# A nanobody against a DUF1488 domain-containing protein

The target is a DUF1488 domain-containing protein from the Rhizobium/Agrobacterium group.

Target sequence: MALSFPNSSRSYDETHSRIRFLGYDGMFEVRFYVPAEVLTAGLSHWTASESDYLASFDALRSKILDAAKSAYKSRPNRSITLALEHFK

Starting nanobody, numbered sequentially along the chain: EVQLVESGGGLVQTGDSLRLSCAASGSIDGATWEAWFRQAPGKQRELVARVNVAGSTYYADFAKVRFTISRDTAKQTVYLQMSSLRPEDTAVYYCAVFGLVYNYWGQGTQVTVSS

Modelled complex:
């Protein structure tokens, strides 16, 4: 089965300081998160807004989706939080 | 590895303008933020300005009116245009590039503003 990302939607979760996006393994929804600190190597907490994090996500989308596919392949789960290790 | 090299610092007088440059010596693909920081003797390093990959900018309060951050993506160079310089702007100015892989910092360029 192949993980797919049929739309480009994503949202910012201010409470947990992370971006959420969805992938699909066939009919099954898989929830992915990218912590804000991963997008900015820890710089972001004092100078960044929601729009800044979303812009970073959009610019890095290809790399983020590749990492999501790899993380899912390594340890399938319905909810996966990406970390810097997934981008190597 | 990427090396960041600042230039354009120097000794100027109150009221002068100065343009700092920061050039990357390698690919900064994957960078999401480019920033300038400064550190005066005996003080903590502080953010001056930053720009994200989409062009959105942020300035510290002391810099809002007098300084402008910009970049030339083709040259992988970020600039800080400083106007109406004051003695309190005297500091070492550092550029930094942040992204998913690592953060990079330059060695710094001295700006000295005499009265």
């Amino acid at each position: 089965m192949a993980l797919s990302f049929p739309n480009s939607s994503r949202s910012y979760d201010e409470t947990h300081s992370r971006i959420r996006f969805l992938g699909y393994d066939g009919m099954f929804e898989v929830r992915f998160y990218v912590p804000a600190e991963v997008l900015t190597a820890g710089l972001s907490h004092w100078t960044a807004s929601e729009s800044d994090y979303l812009a970073s996500f959009d610019a890095l989308r290809s790399k983020i989706l590749d990492a999501a596919k790899s993380a899912y392949k390594s340890r399938p789960n319905r909810s996966i939080t990406l970390a810097l290790e997934h981008f190597k | 590895e990427v090396q960041l090299v600042e230039s354009g610092g120097g000794l100027v007088q109150t009221g002068d303008s100065l343009r700092l440059s920061c050039a990357a010596s390698g690919s900064i693909d994957g960078a999401t933020w480019e920033a300038w920081f400064r550190q005066a003797p005996g003080k903590q390093r502080e953010l001056v300005a930053r720009v994200n990959v989409a062009g959105s900018t942020y300035y510290a309060d002391f810099a809002k009116v007098r300084f402008t951050i910009s970049r030339d993506t083709a040259k992988q160079t970020v600039y800080l245009q400083m106007s109406s310089l004051r003695p309190e702007d005297t500091a070492v100015y550092y550029c930094a590039v942040f992204g998913l892989v690592y953060n990079y910092w330059g060695q710094g360029t001295q700006v000295t503003v005499s009265s």

All structures and effects on binding described here are computational predictions, not measurements.

## The CDR1 edge

The first design, G30D in the nanobody's CDR1, is predicted to be neutral. Glycine only grazes target L60 and K63, whereas aspartate forms a salt bridge with K63. Elsewhere, binder Y58 loses contact with target T47. Exposed charge pairs compete with water, which may be why this one earns nothing. The starting sequence remains the working design.

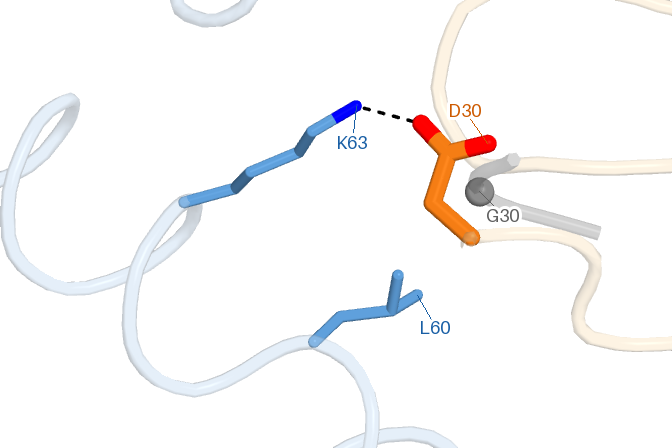
G30D beside target L60 and K63, with the old side chain in gray, the new one in orange and target residues in blue. Only one of the repeated predictions is pictured each time, with dashes for its possible hydrogen bonds; some don't hold up in repeat predictions, and the text doesn't count them.

D29S/G30D/Y102L leaves predicted affinity about the same. The salt bridge from binder D30 to target K63 appears again, while S29 gives up the slight contact that D29 makes with that lysine. In CDR3, L102 just reaches target A41, where tyrosine has no consistent partner. These changes look peripheral, and none is kept.

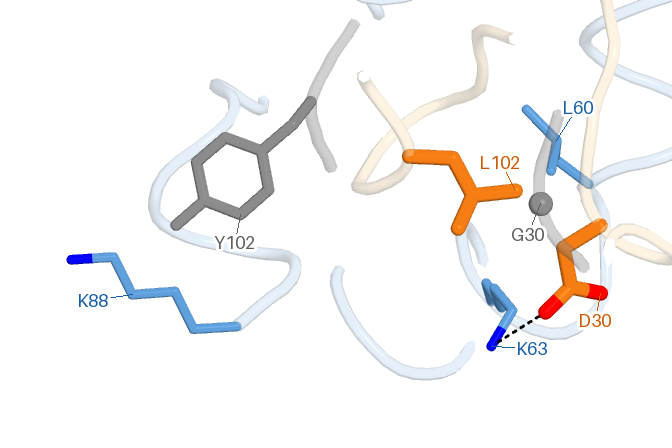
G30D and Y102L with target L60, K63 and K88.

## The CDR2 and CDR3 contact patches

With R50E/S56W/F98P, the modelled interface deteriorates, and the nanobody cannot be placed reliably. In the working design, CDR2 residue R50 forms a salt bridge with target D52 and a hydrogen bond to the backbone of target T47. Binder S56 also hydrogen-bonds to D52, and CDR3 residue F98 rests against target L43. Glutamate would put like charges together, and the other replacements remove a hydroxyl and an aromatic ring, so any of them could be responsible.

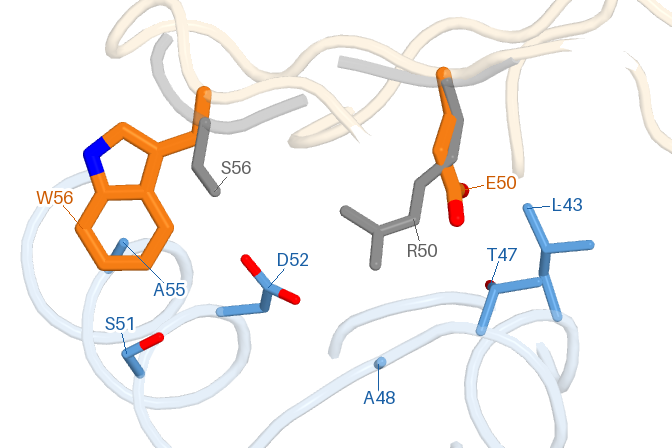
R50E and S56W laid onto the working design's pose, near target T47, A48, S51 and D52.

G99K/L100F, in CDR3, is expected neither to help nor to hurt. Phenylalanine keeps the leucine's contacts with target V38, L60 and F87 and also reaches K63. Lysine finds no lasting partner, where glycine brushes target A41. Binder W33 gains a hydrogen bond to the backbone of target L39, but the added contacts bring no net advantage and the pair is dropped.

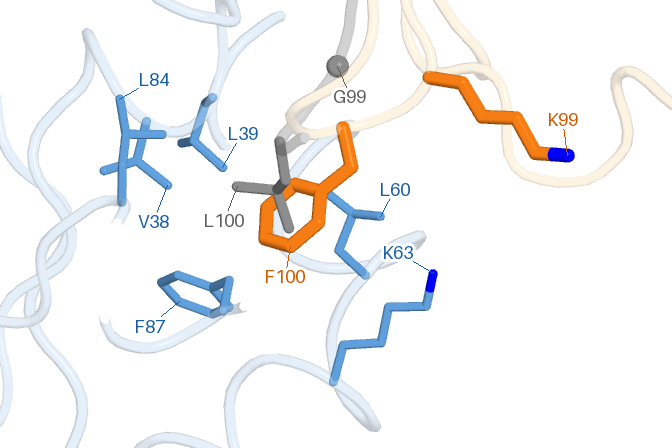
G99K and L100F with target V38, L39, L60, K63 and F87.

Predicted affinity is lower for T32D/N52F, which yields no dependable binding geometry. In the working design, CDR1 residue T32 lies against target S56 and L60, and CDR2 residue N52 hydrogen-bonds to target D52. The design plausibly puts a charge against a partly nonpolar helix surface while depriving the target's aspartate of a donor. The two effects cannot be separated.

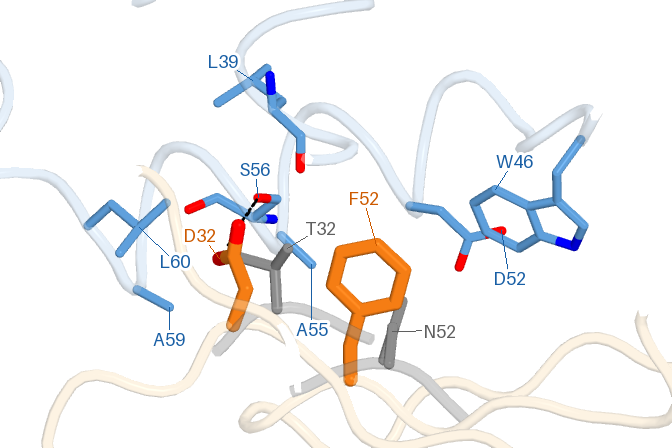
T32D and N52F with target D52, A55, S56, A59 and L60.

W33L/F98W improves the modelled interface and becomes the working design. In CDR1, W33 touches target T40, A48 and D52, while the smaller leucine touches only D52. The larger ring at binder position 98 keeps target L43 and adds T40 and W46, so bulk may be better distributed between the two loops. Binder T32 gains a hydrogen bond to target S56, and N103 gains one to the backbone of target A41. Binder N52 sits closer against D52, although Y58 loses target T47. Neither replacement can be credited alone.

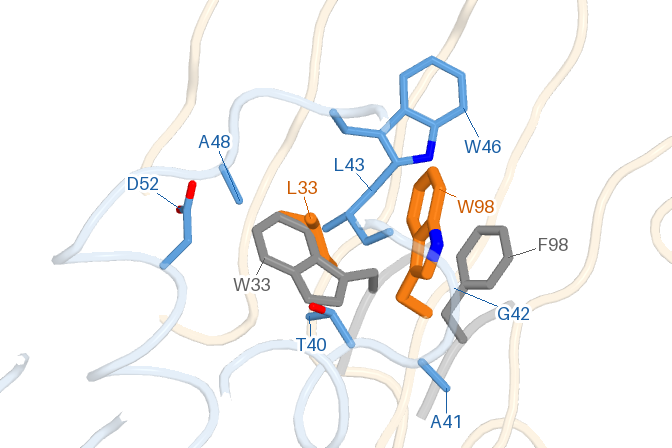
W33L and F98W with target T40, L43, W46, A48 and D52.

G30Y/G99D is predicted to be strongly deleterious. The two binder glycines make only light contacts, G30 with target L60 and G99 with the stretch from V38 to A41, and the variant has no well-defined placement. An acid could be costly so near that stretch's backbone carbonyls, though the bulky tyrosine may also contribute.

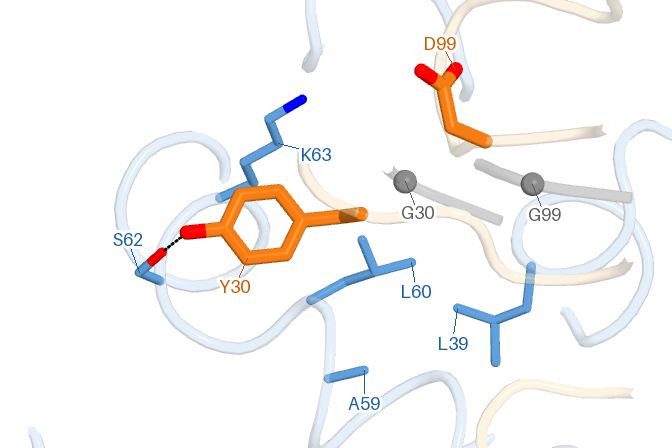
G30Y and G99D with target L39, A59, L60 and K63.

## CDR3 along the target backbone

V101G is expected to help, and it is carried forward. The valine makes only marginal contact with target F87, whereas glycine forms a backbone-to-backbone hydrogen bond with target V38. Removing the branched side chain probably lets CDR3 approach more closely or adopt the conformation that this bond needs.

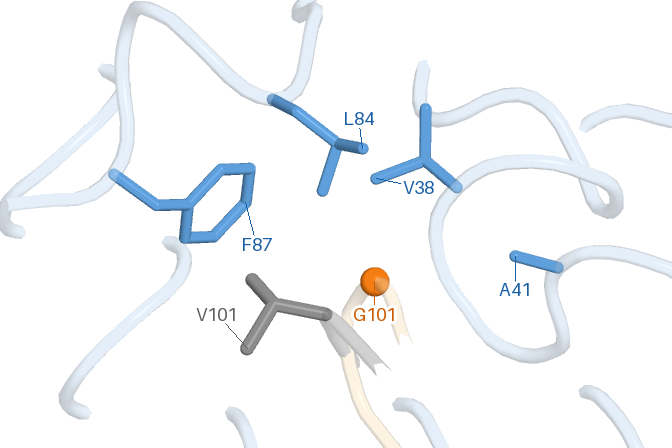
V101G with target V38, A41, L84 and F87.

The modelled interface is essentially unchanged by N103Q in CDR3. Glutamine makes the same hydrogen bond to the backbone of target A41 as asparagine, so the extra length seems to be accommodated without benefit. N103 stays.

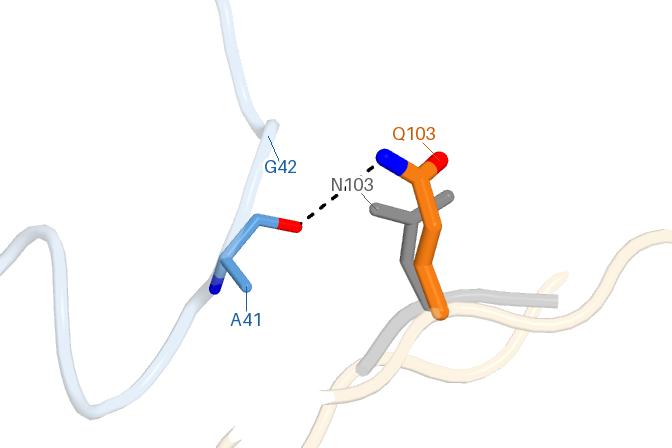
N103Q beside target A41 and G42.

G30D/N103Q is likewise predicted to be neutral and is not adopted. Binder D30 once more pairs with target K63, but Q103 now only skims target A41 and G42, without the hydrogen bond. Either a gain and a loss cancel, or neither interaction matters much.

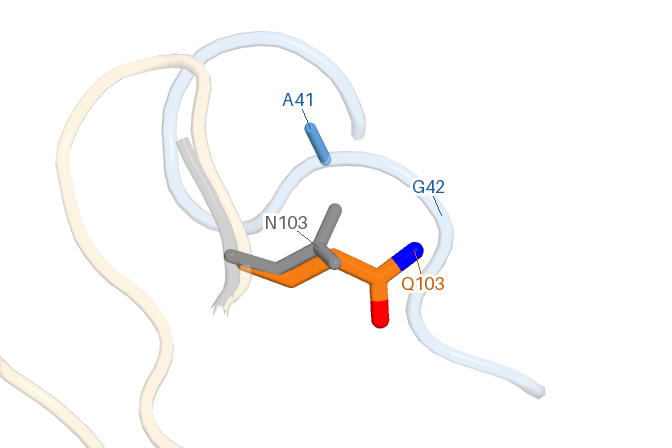
N103Q, from the G30D/N103Q design, beside target A41 and G42.

## CDR2 against the target helix

R50K/V53E is expected to hurt. Lysine preserves the salt bridge to target D52 and the hydrogen bond to the T47 backbone, but lacks arginine's close fit against T47 and A48. Binder V53 covers the target's helical A55 and A59, while glutamate keeps only A59. Both replacements give up packing, and a charge is probably a poor match for an alanine surface.

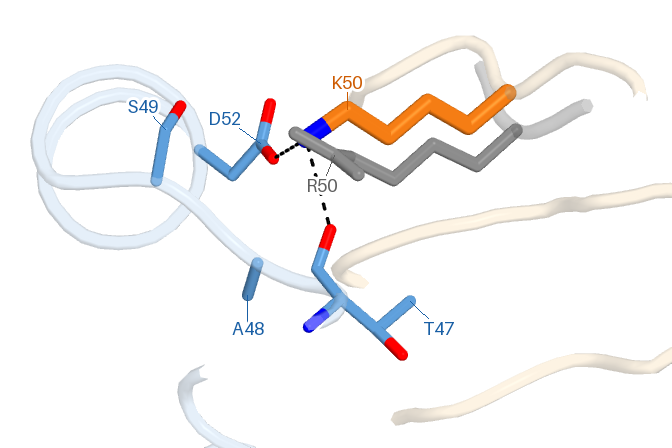
R50K, from the R50K/V53E design, with target T47, A48, S49 and D52.

V53I/N103Y also lowers predicted affinity. Isoleucine meets the same target alanines, A55 and A59, as valine. Tyrosine leans on target A41 and G42 in place of the hydrogen bond to A41. One of the larger side chains may fit awkwardly, but the contacts do not settle the cause.

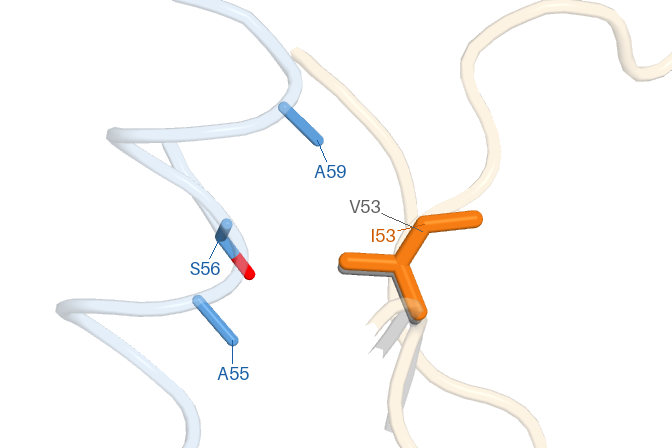
V53I, from the V53I/N103Y design, with target A55, S56 and A59.

## The CDR3 tip and its neighbours

L100F on its own is predicted to be deleterious. Leucine now sits among target V38, L60, L84 and F87. Phenylalanine loses L84, and binder L33 loses contact with target D52. Since the same replacement is tolerated alongside G99K in the starting nanobody, the cost seems to depend on context, perhaps because the loop now sits differently and the rigid ring suits it less well.

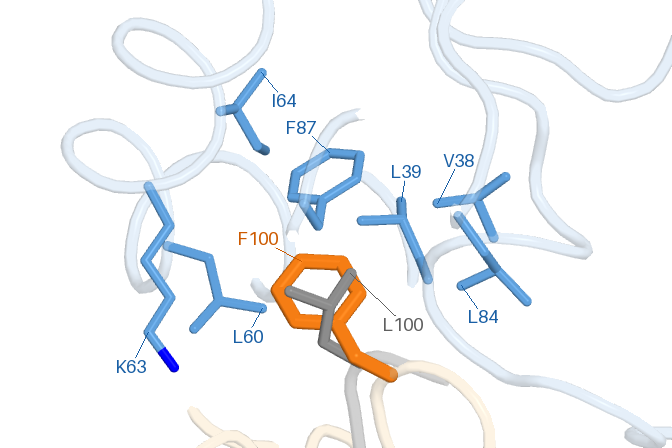
L100F with target V38, L60, K63, L84 and F87.

Y102K makes no appreciable difference to predicted affinity. Both side chains lie at the fringe of target A41, suggesting that this position contributes little. A salt bridge appears between binder D29 and target K63, again without a net gain, and Y102 is retained.

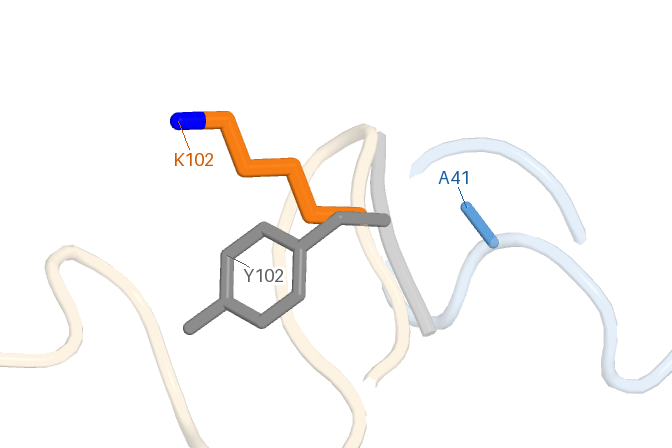
Y102K beside target A41.

The modelled interface deteriorates sharply with G99Y/G101H, and no trustworthy arrangement of the complex emerges. In the working design, G99 runs alongside target V38 to A41 and G101 makes the backbone hydrogen bond to V38. Rings at both positions could prevent this close approach, although their separate costs are unknown.

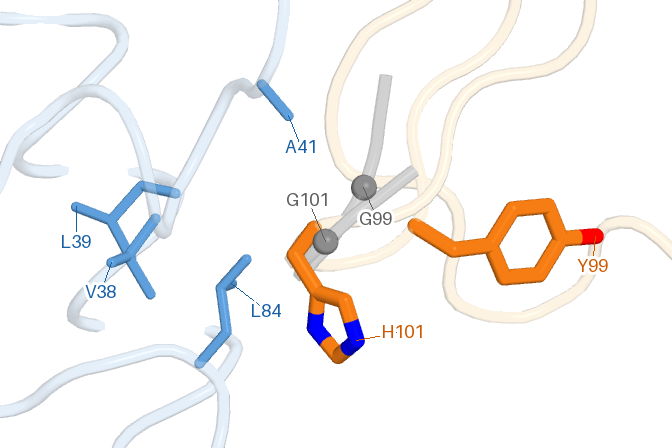
G99Y and G101H with target V38, L39, A41 and L84.

G99D alone gives a much lower predicted affinity. Glycine's light contact along target V38 to A41 shrinks to a marginal one with L39. This replacement could therefore account for the G30Y/G99D result without the tyrosine. Lysine is tolerated here in the earlier G99K/L100F design, so size alone is an unlikely explanation; a short acidic side chain near the target backbone may be the problem.

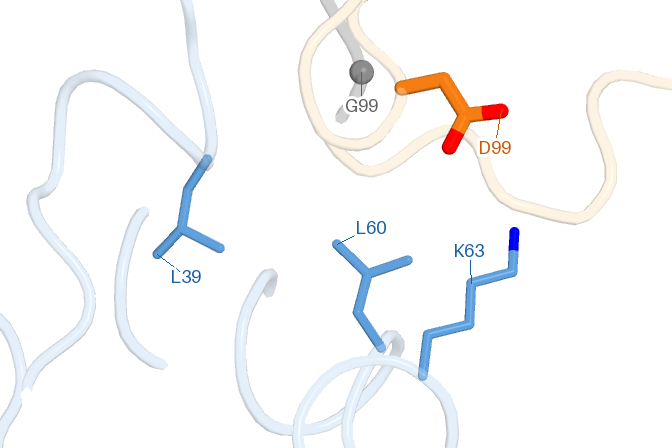
G99D with target L39, L60 and K63.

## Around target L39 and T40

G55D/W98F/N103A is predicted to be beneficial and becomes the working design. CDR2 position 55 has no persistent target contact as either residue. The restored F98 touches target T40 and L43, as tryptophan does by this stage, and A103 gives up the hydrogen bond to target A41. The clearest gain is at binder T32, which leaves target L60, meets T40 and hydrogen-bonds to the L39 backbone. Smaller CDR3 side chains may allow this shift, but no replacement is isolated.

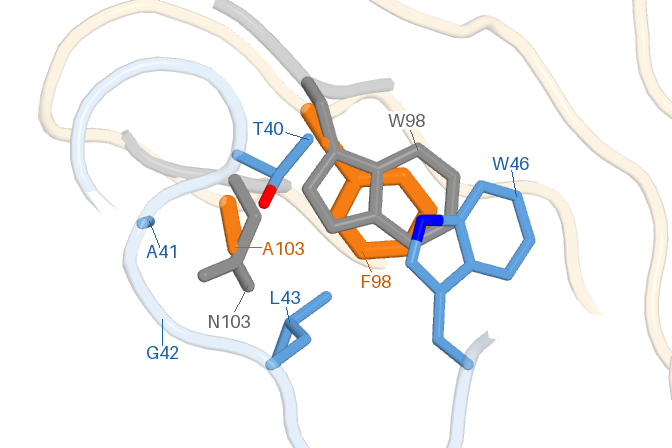
W98F and N103A with target T40, A41, G42, L43 and W46.

T32V/Y102L is expected to hurt substantially. Valine resembles threonine in shape but has no hydroxyl. It loses the hydrogen bonds to target S56 and the L39 backbone, along with the T40 contact, and lies against S56 and L60. Binder L100 gains a backbone hydrogen bond to L39 and contact with L60, which do not compensate. Position 102 remains peripheral and has tolerated leucine before, so T32V is the likelier cause.

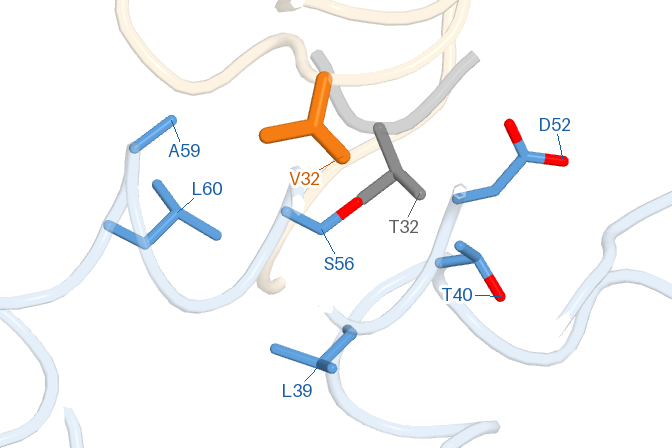
T32V, from the T32V/Y102L design, with target L39, T40, S56 and L60.

Predicted affinity is far lower for T32D/R50L/G101E, whose position on the target is left uncertain. The replacements disturb T32's hydrogen bonds to target L39 and S56, remove R50's charge beside target D52, and add an acidic side chain where G101 meets target V38. Each is a plausible liability, and the working design stands.

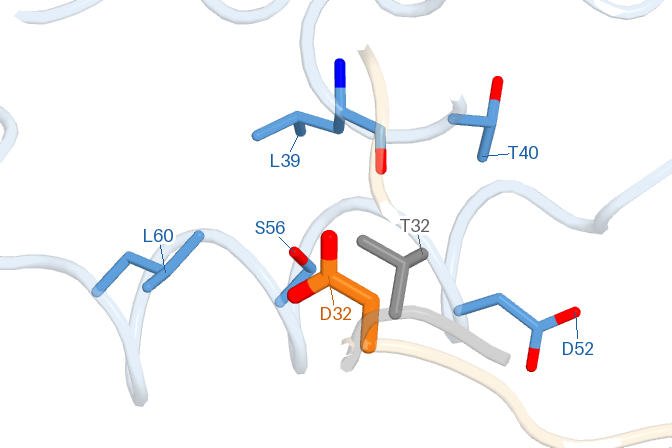
T32D laid onto the working design's pose, with target L39, T40, D52, S56 and L60.

## The interface as a whole

The best design carries W33L/G55D/V101G/N103A, with position 98 back to phenylalanine. Its predicted affinity is much higher than that of the start, and confidence in its modelled interface is moderate.

Final nanobody: EVQLVESGGGLVQTGDSLRLSCAASGSIDGATLEAWFRQAPGKQRELVARVNVADSTYYADFAKVRFTISRDTAKQTVYLQMSSLRPEDTAVYYCAVFGLGYAYWGQGTQVTVSS

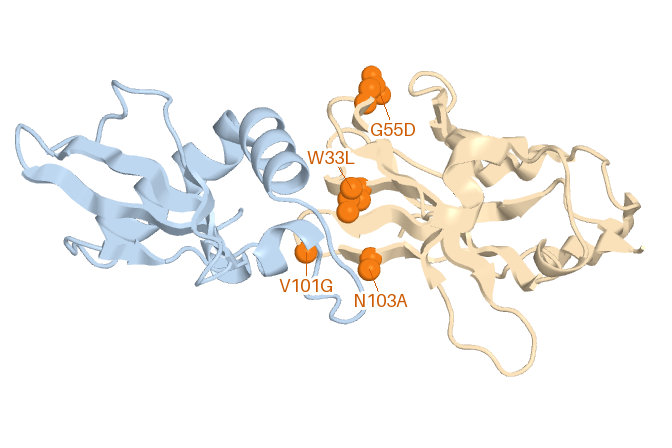
The final complex, with the target in pale blue, the nanobody in pale orange and side chains that differ from the start as orange spheres.

The predictions favor a binder that fits closely along target V38 to T40. Glycine at binder position 101 permits a backbone hydrogen bond to V38 and is the only isolated improvement. Threonine at 32 supplies hydrogen bonds to target L39 and S56. Around target D52, the favored partners are binder R50, which contributes charge and packing, and the hydrogen-bond donor N52. The evidence for T32, R50 and N52 comes from combined replacements.

The favored nonpolar contacts use mostly modest side chains. Binder L100 meets target V38, L84 and F87, an aromatic ring at 98 covers T40 and L43, and V53 lies over A55 and A59. Binder L33 rests against target A48 and D52, and framework L47 against target W46.

The predictions argue against aspartate at binder position 99, phenylalanine at 100 in the refined loop and, less directly, bulk at 101 or loss of the hydroxyl at 32. Salt bridges to target K63 and changes at binder position 102 bring no predicted gain, and the hydrogen bond from position 103 to target A41 appears dispensable.